# A nanobody against a monooxygenase: mutations at a helix-end phenylalanine

A phenylalanine at the end of a helix is the most distinctive feature of the site studied here, on a monooxygenase from Hyphomicrobiales. The binder is a nanobody, which reaches its target through three variable loops, CDR1, CDR2 and CDR3. Every structure and every outcome below is computed by a structure prediction model; no assay has measured any of them.

Target sequence: MTTLLQFDFAFDGPWGKDLEPACRELADDIAAQPGLIWKLWGENPVARRSSGVYLFETPEAAEAYIAKHTPRLAAFGVADPGLSRFTLNLPLSRATRAPL

Starting binder sequence: QVQLQESGGGLVQAGGSLRLSCAASGTRFESRTTGWYRQAPGKERELVAGINPFGRTNYADSVKGRFTISRDNAKNTVYLQMNSLKPEDTAVYYCAVPSDVSVPFTEENLYWGQGTQVTVSS

A model of the two together, with the target as the first chain:
């Protein structure tokens, strides 16, 4: 089952292009994650929040990623991220032109 | 292939200051959490200060307010500014960086420098 995963957490920056060098190696590692279809990187500097939205081929791939990424976020100072898991509604997602 | 080179250690009187530097090749400090550890004779190695890729810092309680970690991404160098030094700060100081972005920042996953001796005399 295609799985939608979201990490959501408080974040004090950096933002935008100042974040990119800090996360370059992380992004490369995430791009190579088994079963990942894509990740969207979201940021809200006003609310001071950051989010990653992920599409995984299977719930097993998503769980393997959670096990890997949660300690990594803790090492970056994010010890208690919000985490949400969803089964993807494929027909509705396609109807709204999701990149599947 | 990762090489870390510490410098700036030495002998200093209590109340004095030293600045340690750690230059890296084979990795970029801007993308990895980096830390300074120290090991006094007969004691376990302890984390002294860390800086993550986002610029956030953390310190051991024993050095808060006296030590400052910083990073110069252009020079690929991390610094430890040590002020108000005390005899109990005497130790070998090591710079360390994770071997991979996919591993936790724990001692078993770190590349280490050779260390630089800091001796604080009373």
């Amino acid at each position: 089952m295609t799985t939608l995963l979201q990490f959501d957490f408080a974040f004090d920056g950096p933002w935008g292009k100042d974040l990119e060098p800090a996360c370059r190696e992380l992004a490369d590692d995430i791009a190579a994650q088994p079963g990942l279809i894509w990740k969207l990187w979201g940021e809200n500097p006003v609310a001071r929040r950051s989010s990653g939205v992920y599409l995984f081929e299977t719930p097993e791939a998503a769980e393997a990623y959670i096990a890997k990424h949660t300690p990594r976020l803790a090492a970056f100072g994010v010890a208690d991220p919000g985490l949400s898991r969803f089964t993807l509604n494929l027909p509705l997602s396609r109807a709204t032109r999701a990149p599947l | 292939q990762v090489q870390l080179q510490e410098s700036g250690g030495g002998l200093v009187q209590a109340g004095g200051s030293l600045r340690l530097s750690c230059a890296a090749s084979g990795t970029r400090f801007e993308s990895r959490t980096t830390g300074w550890y120290r090991q006094a004779p007969g004691k376990e190695r302890e984390l002294v200060a860390g800086i993550n890729p986002f610029g956030r810092t953390n310190y051991a309680d024993s050095v808060k307010g006296r030590f400052t970690i910083s990073r110069d991404n252009a020079k690929n160098t991390v610094y430890l500014q040590m002020n108000s030094l005390k005899p109990e700060d005497t130790a070998v100081y090591y710079c360390a960086v994770p071997s991979d972005v996919s591993v936790p920042f724990t001692e078993e996953n770190l590349y280490w420098g050779q260390g630089t001796q800091v001796t604080v005399s009373s």

Numbering runs sequentially along each chain, so the nanobody numbers follow no antibody scheme. The phenylalanine is target Phe76. Around it lie nonpolar target residues (Phe11, Pro14, Leu19, Ala22, Pro71, Ala75) and charged ones (Glu25, Asp29, Lys68, Arg72). The starting binder has no pose the model trusts. Each round mutates the best design so far, called the template.

## 1. E30S/P53V/F54V/V101N

E30S/P53V/F54V/V101N is expected to weaken binding, and the starting design stays the template. The mutations touch all three loops: Glu30 in CDR1, Pro53 and Phe54 in CDR2, and Val101 in CDR3. Neither the old residues nor the new ones have a reliably placed contact, so the model offers no structural reason for the decline, and no single mutation can be blamed.

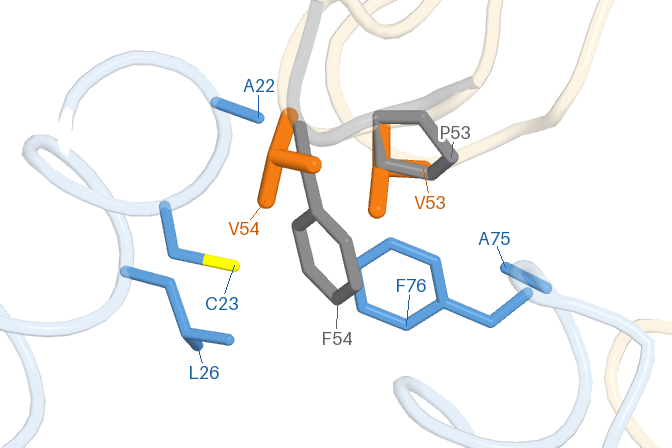
Close-up of F54V and P53V, the old binder laid onto the new pose, with target Ala22, Cys23, Leu26, Ala75 and Phe76; old side chains are gray, new ones orange and target residues blue. Throughout, dashed lines are the polar contacts of just the one model drawn; the text counts only contacts that most of the models share.

## 2. T33I/E108D

The modeled complex suggests that T33I/E108D, versus the template, tightens binding to the target, and both mutations are carried forward. In CDR1, Thr33 had no dependable placement; Ile33 now rests against target Ala75 and Phe76. In CDR3, Asp108 makes no lasting contact. A nonpolar side chain plausibly suits this nonpolar patch better than threonine, although the two mutations are not tested apart.

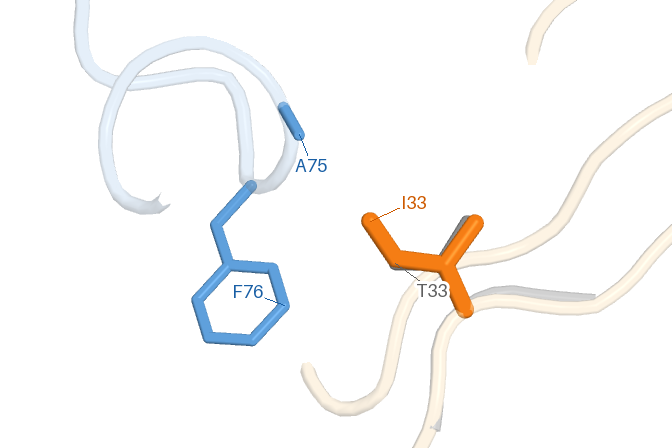
Close-up of T33I with target Ala75 and Phe76.

## 3. S31K/I33R/P53V/S102V

From what the model says, S31K/I33R/P53V/S102V likely diminishes binding by a large margin, so the template is kept. There, Ser31 hydrogen-bonds to and packs against target Glu25, Ile33 covers Ala75 and Phe76, Pro53 lies on Ala22 and Phe76, and Ser102 has slight contact with Asp29, Lys68 and Arg72. In the variant, none of these contacts is placed with confidence. Arg33 puts a charge where a nonpolar side chain had been, a likely cost, but its share among four mutations is unknown.

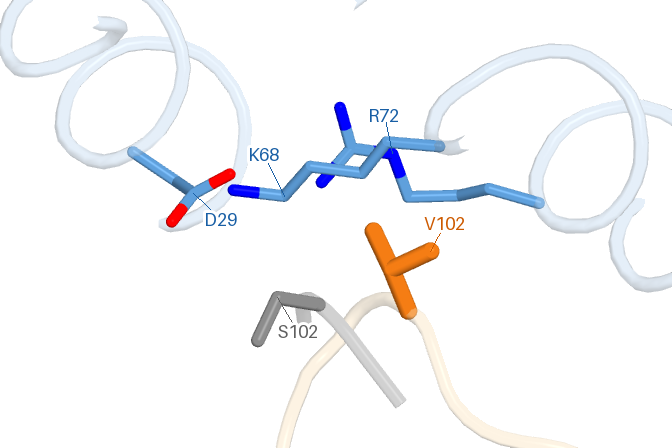
Close-up of S102V, the variant laid onto the earlier design's pose, with target Asp29, Lys68 and Arg72.

## 4. T27S/N52Y

The T27S/N52Y variant's affinity probably sinks far below the template's, and neither mutation is kept. In the template, CDR1 Thr27 grazes target Glu25, while the side chain of CDR2 Asn52 hydrogen-bonds to the backbone of Phe76. Both contacts disappear along with the trusted pose. Tyrosine is much larger than asparagine and may be too bulky here, though T27S changes at the same time.

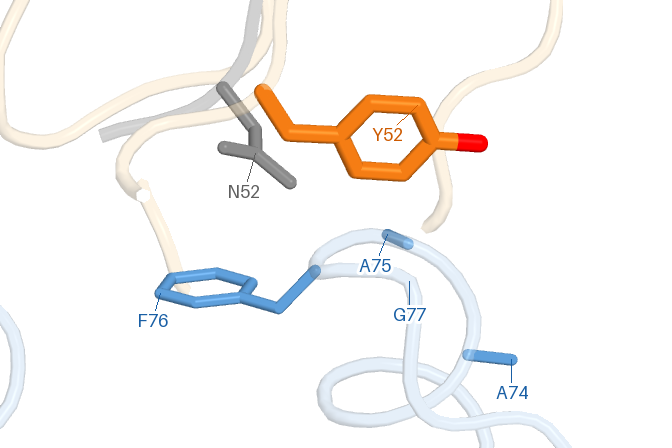
Close-up of N52Y with target Ala74, Ala75, Phe76 and Gly77.

## 5. S31T/R32K/P53L/F105P

S31T/R32K/P53L/F105P is expected to improve binding greatly, and all four mutations enter the template. Thr31 still packs against target Glu25 but loses the hydrogen bond of Ser31. Lys32 keeps the salt bridge of Arg32 to Glu25, without its packing. Leu53 covers Ala22 and Phe76 as Pro53 did. In CDR3, Phe105 had no steady contact, whereas Pro105 lightly meets Ala75 and neighboring Pro104 now packs there. Phe54 loses its contact with Ala22. These mixed gains and losses do not account for so large a predicted improvement.

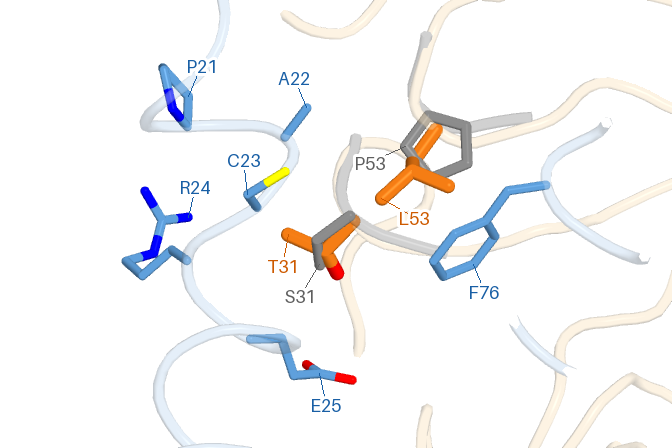
Close-up of S31T and P53L with target Pro21, Ala22, Cys23, Arg24, Glu25 and Phe76.

## 6. N52T

The modeled complex suggests that N52T, versus the template, tightens binding to the target, and Thr52 is carried forward. Asn52, in CDR2, had used its side chain to hydrogen-bond to the backbone of target Phe76. Thr52 gives up that bond and packs against Phe76 instead. Because this mutation stands alone, the predicted gain belongs to it. Threonine's methyl group probably suits the aromatic neighbor better than asparagine's wholly polar end.

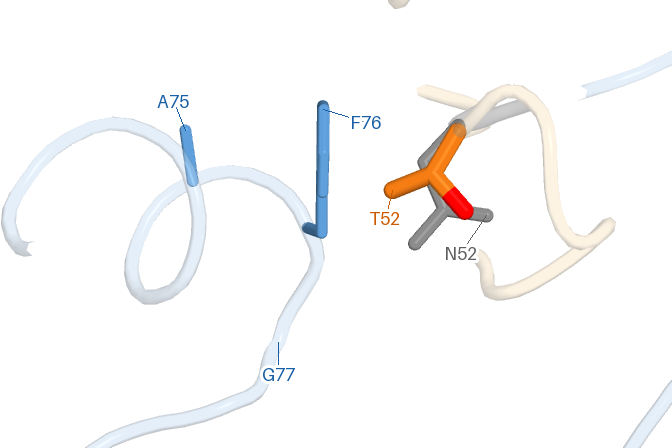
Close-up of N52T with target Ala75, Phe76 and Gly77.

## 7. E30R/T52N/R56N/S102P

From what the model says, E30R/T52N/R56N/S102P likely diminishes binding severely, and the template stands. Its Glu30 lies against target Pro21, Thr52 against Phe76, and Arg56 forms a salt bridge with Asp12; Ser102 brushes Asp29, Lys68 and Arg72. The variant has no trusted placement for any of the four new residues. Neutral Asn56 cannot replace the charge pairing of Arg56, one plausible cost among several that cannot be separated.

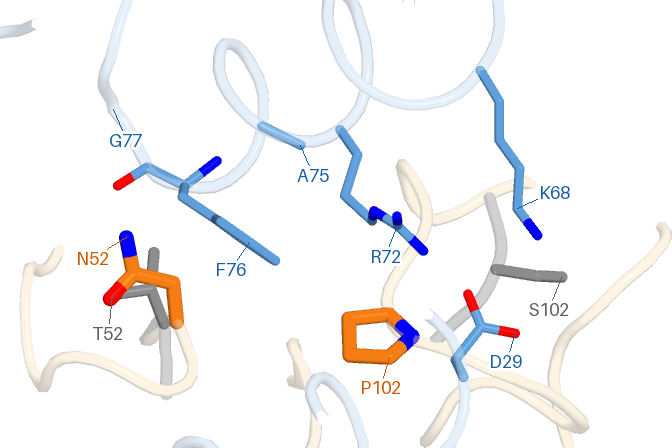
Close-up of S102P and T52N, the variant laid onto the earlier design's pose, with target Asp29, Lys68, Arg72, Ala75, Phe76 and Gly77.

## 8. F54L/S102T

The F54L/S102T variant's affinity probably sinks far below the template's, so both mutations are dropped. Phe54, in CDR2, packs against target Phe11, Pro14, Leu19, Cys23 and Phe76; Leu54 keeps only Phe11 and Pro14. In CDR3, Thr102 settles on Asp29, where Ser102 had made only faint contact. The smaller, non-aromatic leucine probably fills the nonpolar site less well, although S102T may also contribute.

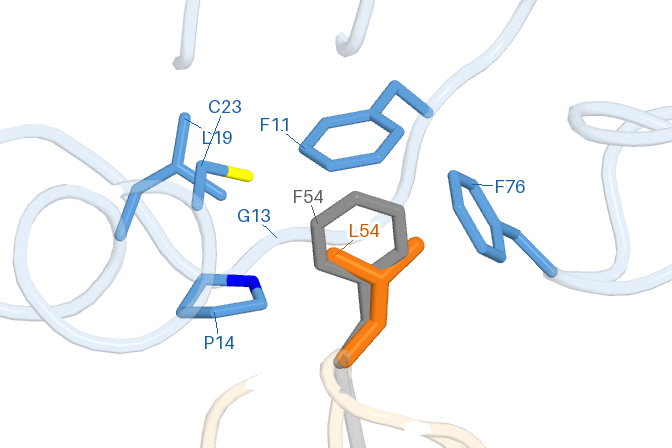
Close-up of F54L with target Phe11, Gly13, Pro14, Leu19, Cys23 and Phe76.

## 9. S99R

S99R is expected to leave binding about as it is, and Ser99 remains in the template. This CDR3 position has no steady contact with the target before or after the mutation. The long, positively charged arginine therefore finds no lasting partner in the model, which fits the level result.

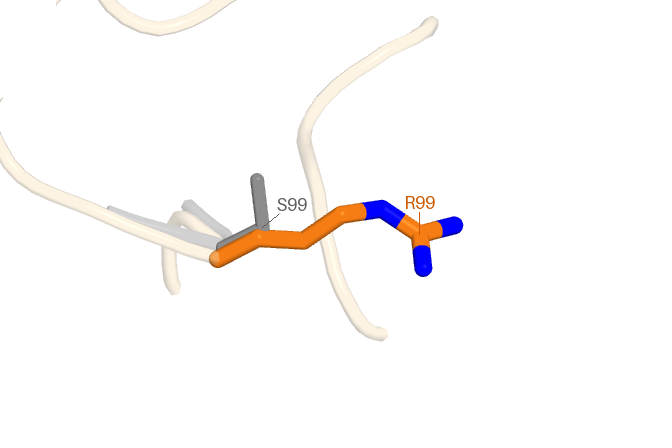
Close-up of S99R; no target residue is close enough to be drawn.

## 10. V101E/S102G/P104Y

The modeled complex suggests that V101E/S102G/P104Y, versus the template, greatly loosens binding to the target; none of the three CDR3 mutations is kept. Val101 packs against target Glu25 and Asp29, and its backbone hydrogen-bonds to Arg72. Ser102 touches Asp29, Lys68 and Arg72 lightly, and Pro104 lies on Pro71 and Ala75. All of this goes when the pose becomes unreliable. Glu101 would bring a negative charge toward two acidic residues, a likely but unisolated problem.

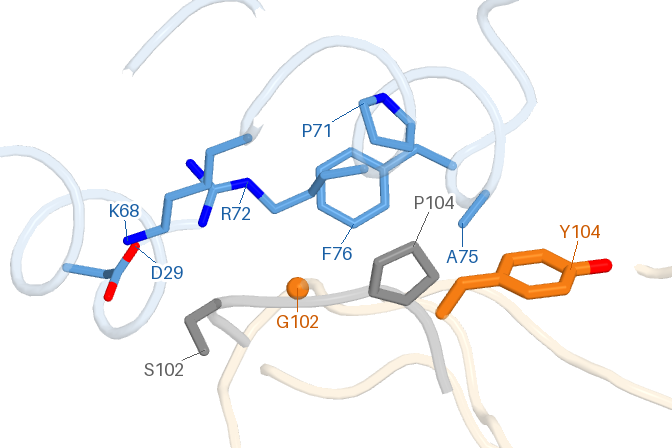
Close-up of P104Y and S102G, the variant laid onto the earlier design's pose, with target Asp29, Lys68, Pro71, Arg72, Ala75 and Phe76.

## 11. T34S/P98Q/V103R

From what the model says, T34S/P98Q/V103R likely enhances binding, and all three mutations join the template. Ser34 in CDR1, and Gln98 and Arg103 in CDR3, have no steady target contact, nor did the residues they replace. Elsewhere, Arg56 gains packing on target Gly77, Pro104 loses Ala75, and Asp100 comes near the like-charged Asp29. These shifts do not clearly explain the predicted gain.

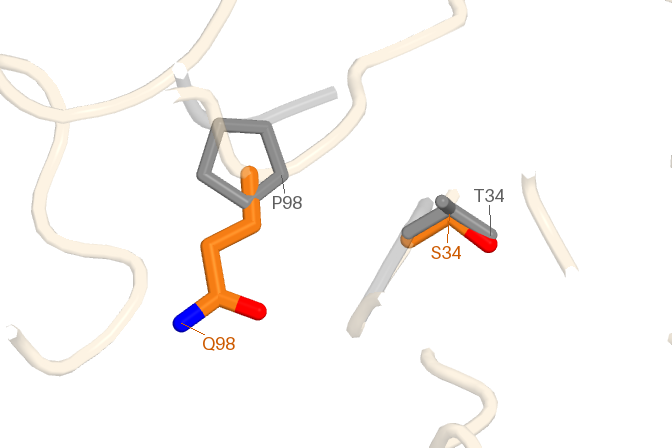
Close-up of T34S and P98Q; no target residue is close enough to be drawn.

## 12. T31D/T52N

The T31D/T52N variant's affinity probably sinks far below the template's, and the template is unchanged. Thr31 there hydrogen-bonds to and packs against target Glu25. Asp31 still packs on Glu25, and also on Ala22, but loses the hydrogen bond and sets two negative charges close together. Asn52 recovers the bond to the backbone of Phe76 at the expense of Thr52's packing. Binder Arg28 also comes near target Arg24, and Arg56 leaves Gly77. Charge repulsion at Glu25 is a plausible contributor, but the two mutations are not separated.

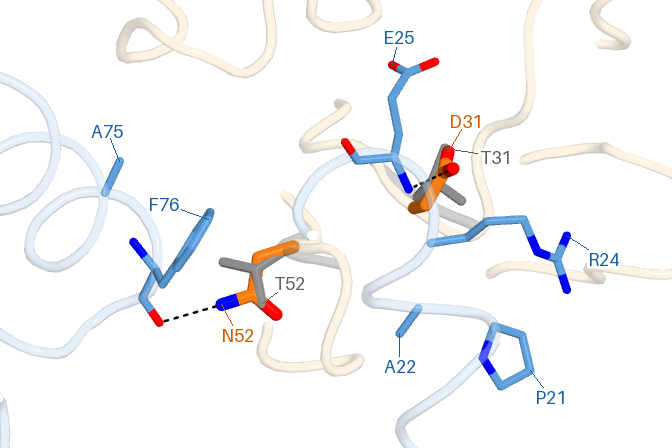
Close-up of T31D and T52N with target Pro21, Ala22, Arg24, Glu25, Ala75 and Phe76.

## 13. F54I

F54I is expected to weaken binding greatly, and Phe54 stays. Ile54 holds on to target Phe11 and Pro14 but loses Leu19, Cys23 and Phe76. Thr31 gains contact with Ala22, and Asp100 no longer sits near like-charged Asp29, yet neither change offsets the predicted loss. With only one mutation made, the decline can be assigned to position 54, where isoleucine probably lacks the size and aromatic surface to cover the site.

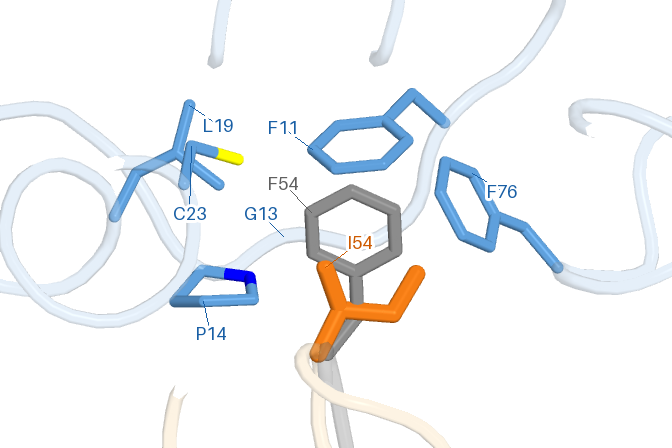
Close-up of F54I with target Phe11, Gly13, Pro14, Leu19, Cys23 and Phe76.

## 14. E30Y/K32N/S102W/P104E

The modeled complex suggests that E30Y/K32N/S102W/P104E, versus the template, greatly loosens binding to the target, so the four mutations are discarded. Glu30 has minor contact with target Pro21 and Ala22, Lys32 forms a salt bridge with Glu25, Ser102 skims Asp29, Lys68 and Arg72, and Pro104 packs on Pro71. The variant's pose is too uncertain to show replacements for them. Neutral Asn32 cannot form the salt bridge, a probable but not separately tested loss.

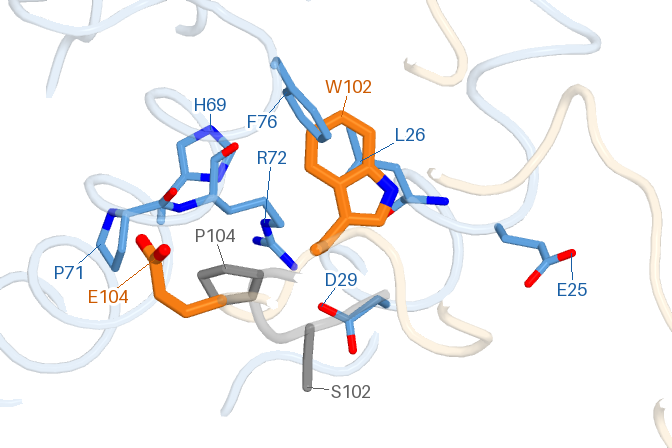
Close-up of S102W and P104E, the variant laid onto the earlier design's pose, with target Glu25, Leu26, Asp29, His69, Pro71, Arg72 and Phe76.

## 15. I33T/L53P/Q98D

From what the model says, I33T/L53P/Q98D likely diminishes binding by a wide margin, and the template is retained. Ile33 covers target Ala75 and Phe76, and Leu53 covers Ala22 and Phe76; Gln98 has no steady contact. No dependable interface remains in the variant. Thr33 is more polar than isoleucine and probably suits the nonpolar patch less, though the other two mutations may share the cost.

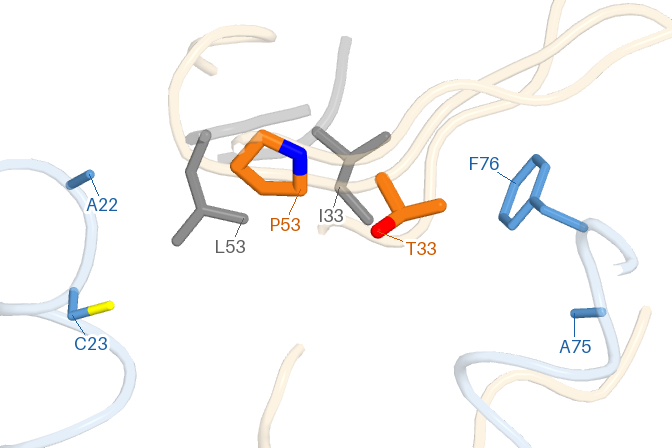
Close-up of I33T and L53P with target Ala22, Cys23, Ala75 and Phe76.

## 16. T31S/S102E

The T31S/S102E variant's affinity probably stays about level with the template's, and neither mutation is adopted. Ser31 keeps both the hydrogen bond and the packing of Thr31 at target Glu25. Glu102 packs on and forms a salt bridge with Lys68, and its backbone hydrogen-bonds to Arg72, but it also sits near like-charged Asp29. Elsewhere, Lys32 and Pro104 gain packing, Val101 loses its contact with Asp29, and Asp100 moves out of Asp29's reach. The attraction to Lys68 and the repulsion from Asp29 may roughly cancel.

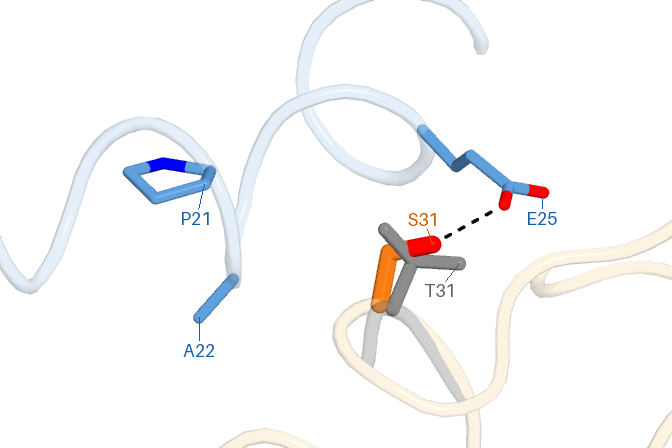
Close-up of T31S with target Pro21, Ala22 and Glu25.

## The best design

The best design overall is the template set in round 11, predicted to bind far better than the start. It carries S31T, R32K, T33I, T34S, N52T, P53L, P98Q, V103R, F105P and E108D.

Final binder sequence: QVQLQESGGGLVQAGGSLRLSCAASGTRFETKISGWYRQAPGKERELVAGITLFGRTNYADSVKGRFTISRDNAKNTVYLQMNSLKPEDTAVYYCAVQSDVSRPPTEDNLYWGQGTQVTVSS

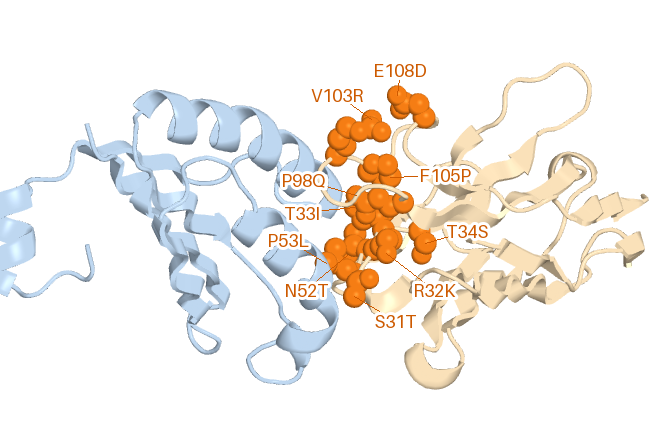
The whole final complex, with the target pale blue, the binder pale orange and the side chains that differ from the start as orange spheres.

## What this target wants from a binder

The predictions favor a nonpolar core around target Phe76, flanked by side chains matched to the nearby charges. Position 54 has the firmest support: phenylalanine covers Phe11, Pro14, Leu19, Cys23 and Phe76, and isoleucine alone brings a large predicted loss. Leucine and valine there also appear only in weaker variants, alongside other mutations.

At position 52, threonine is favored over asparagine by a single-mutation comparison; tyrosine fares poorly in a mixed round. Position 33 appears to want isoleucine against Ala75 and Phe76, since arginine and threonine both occur in losing combinations. Leucine at position 53 belongs to the best design, but its separate value is untested.

Near Glu25, the predictions favor a small hydroxyl side chain at position 31 and a positive charge at position 32. Val101 and Pro104 complete the contact in CDR3, and Arg56 supports the edge at Gly77. Position 102 seems to accept serine or glutamate, while position 99 appears indifferent to arginine.

The main things to avoid are shrinking Phe54, placing charge at position 33, and adding acids beside Glu25 or Asp29 without a compensating partner such as Lys68. The last two cautions rest on combined mutations, so they are less certain than the first. The gain from T34S/P98Q/V103R remains unexplained by direct contacts.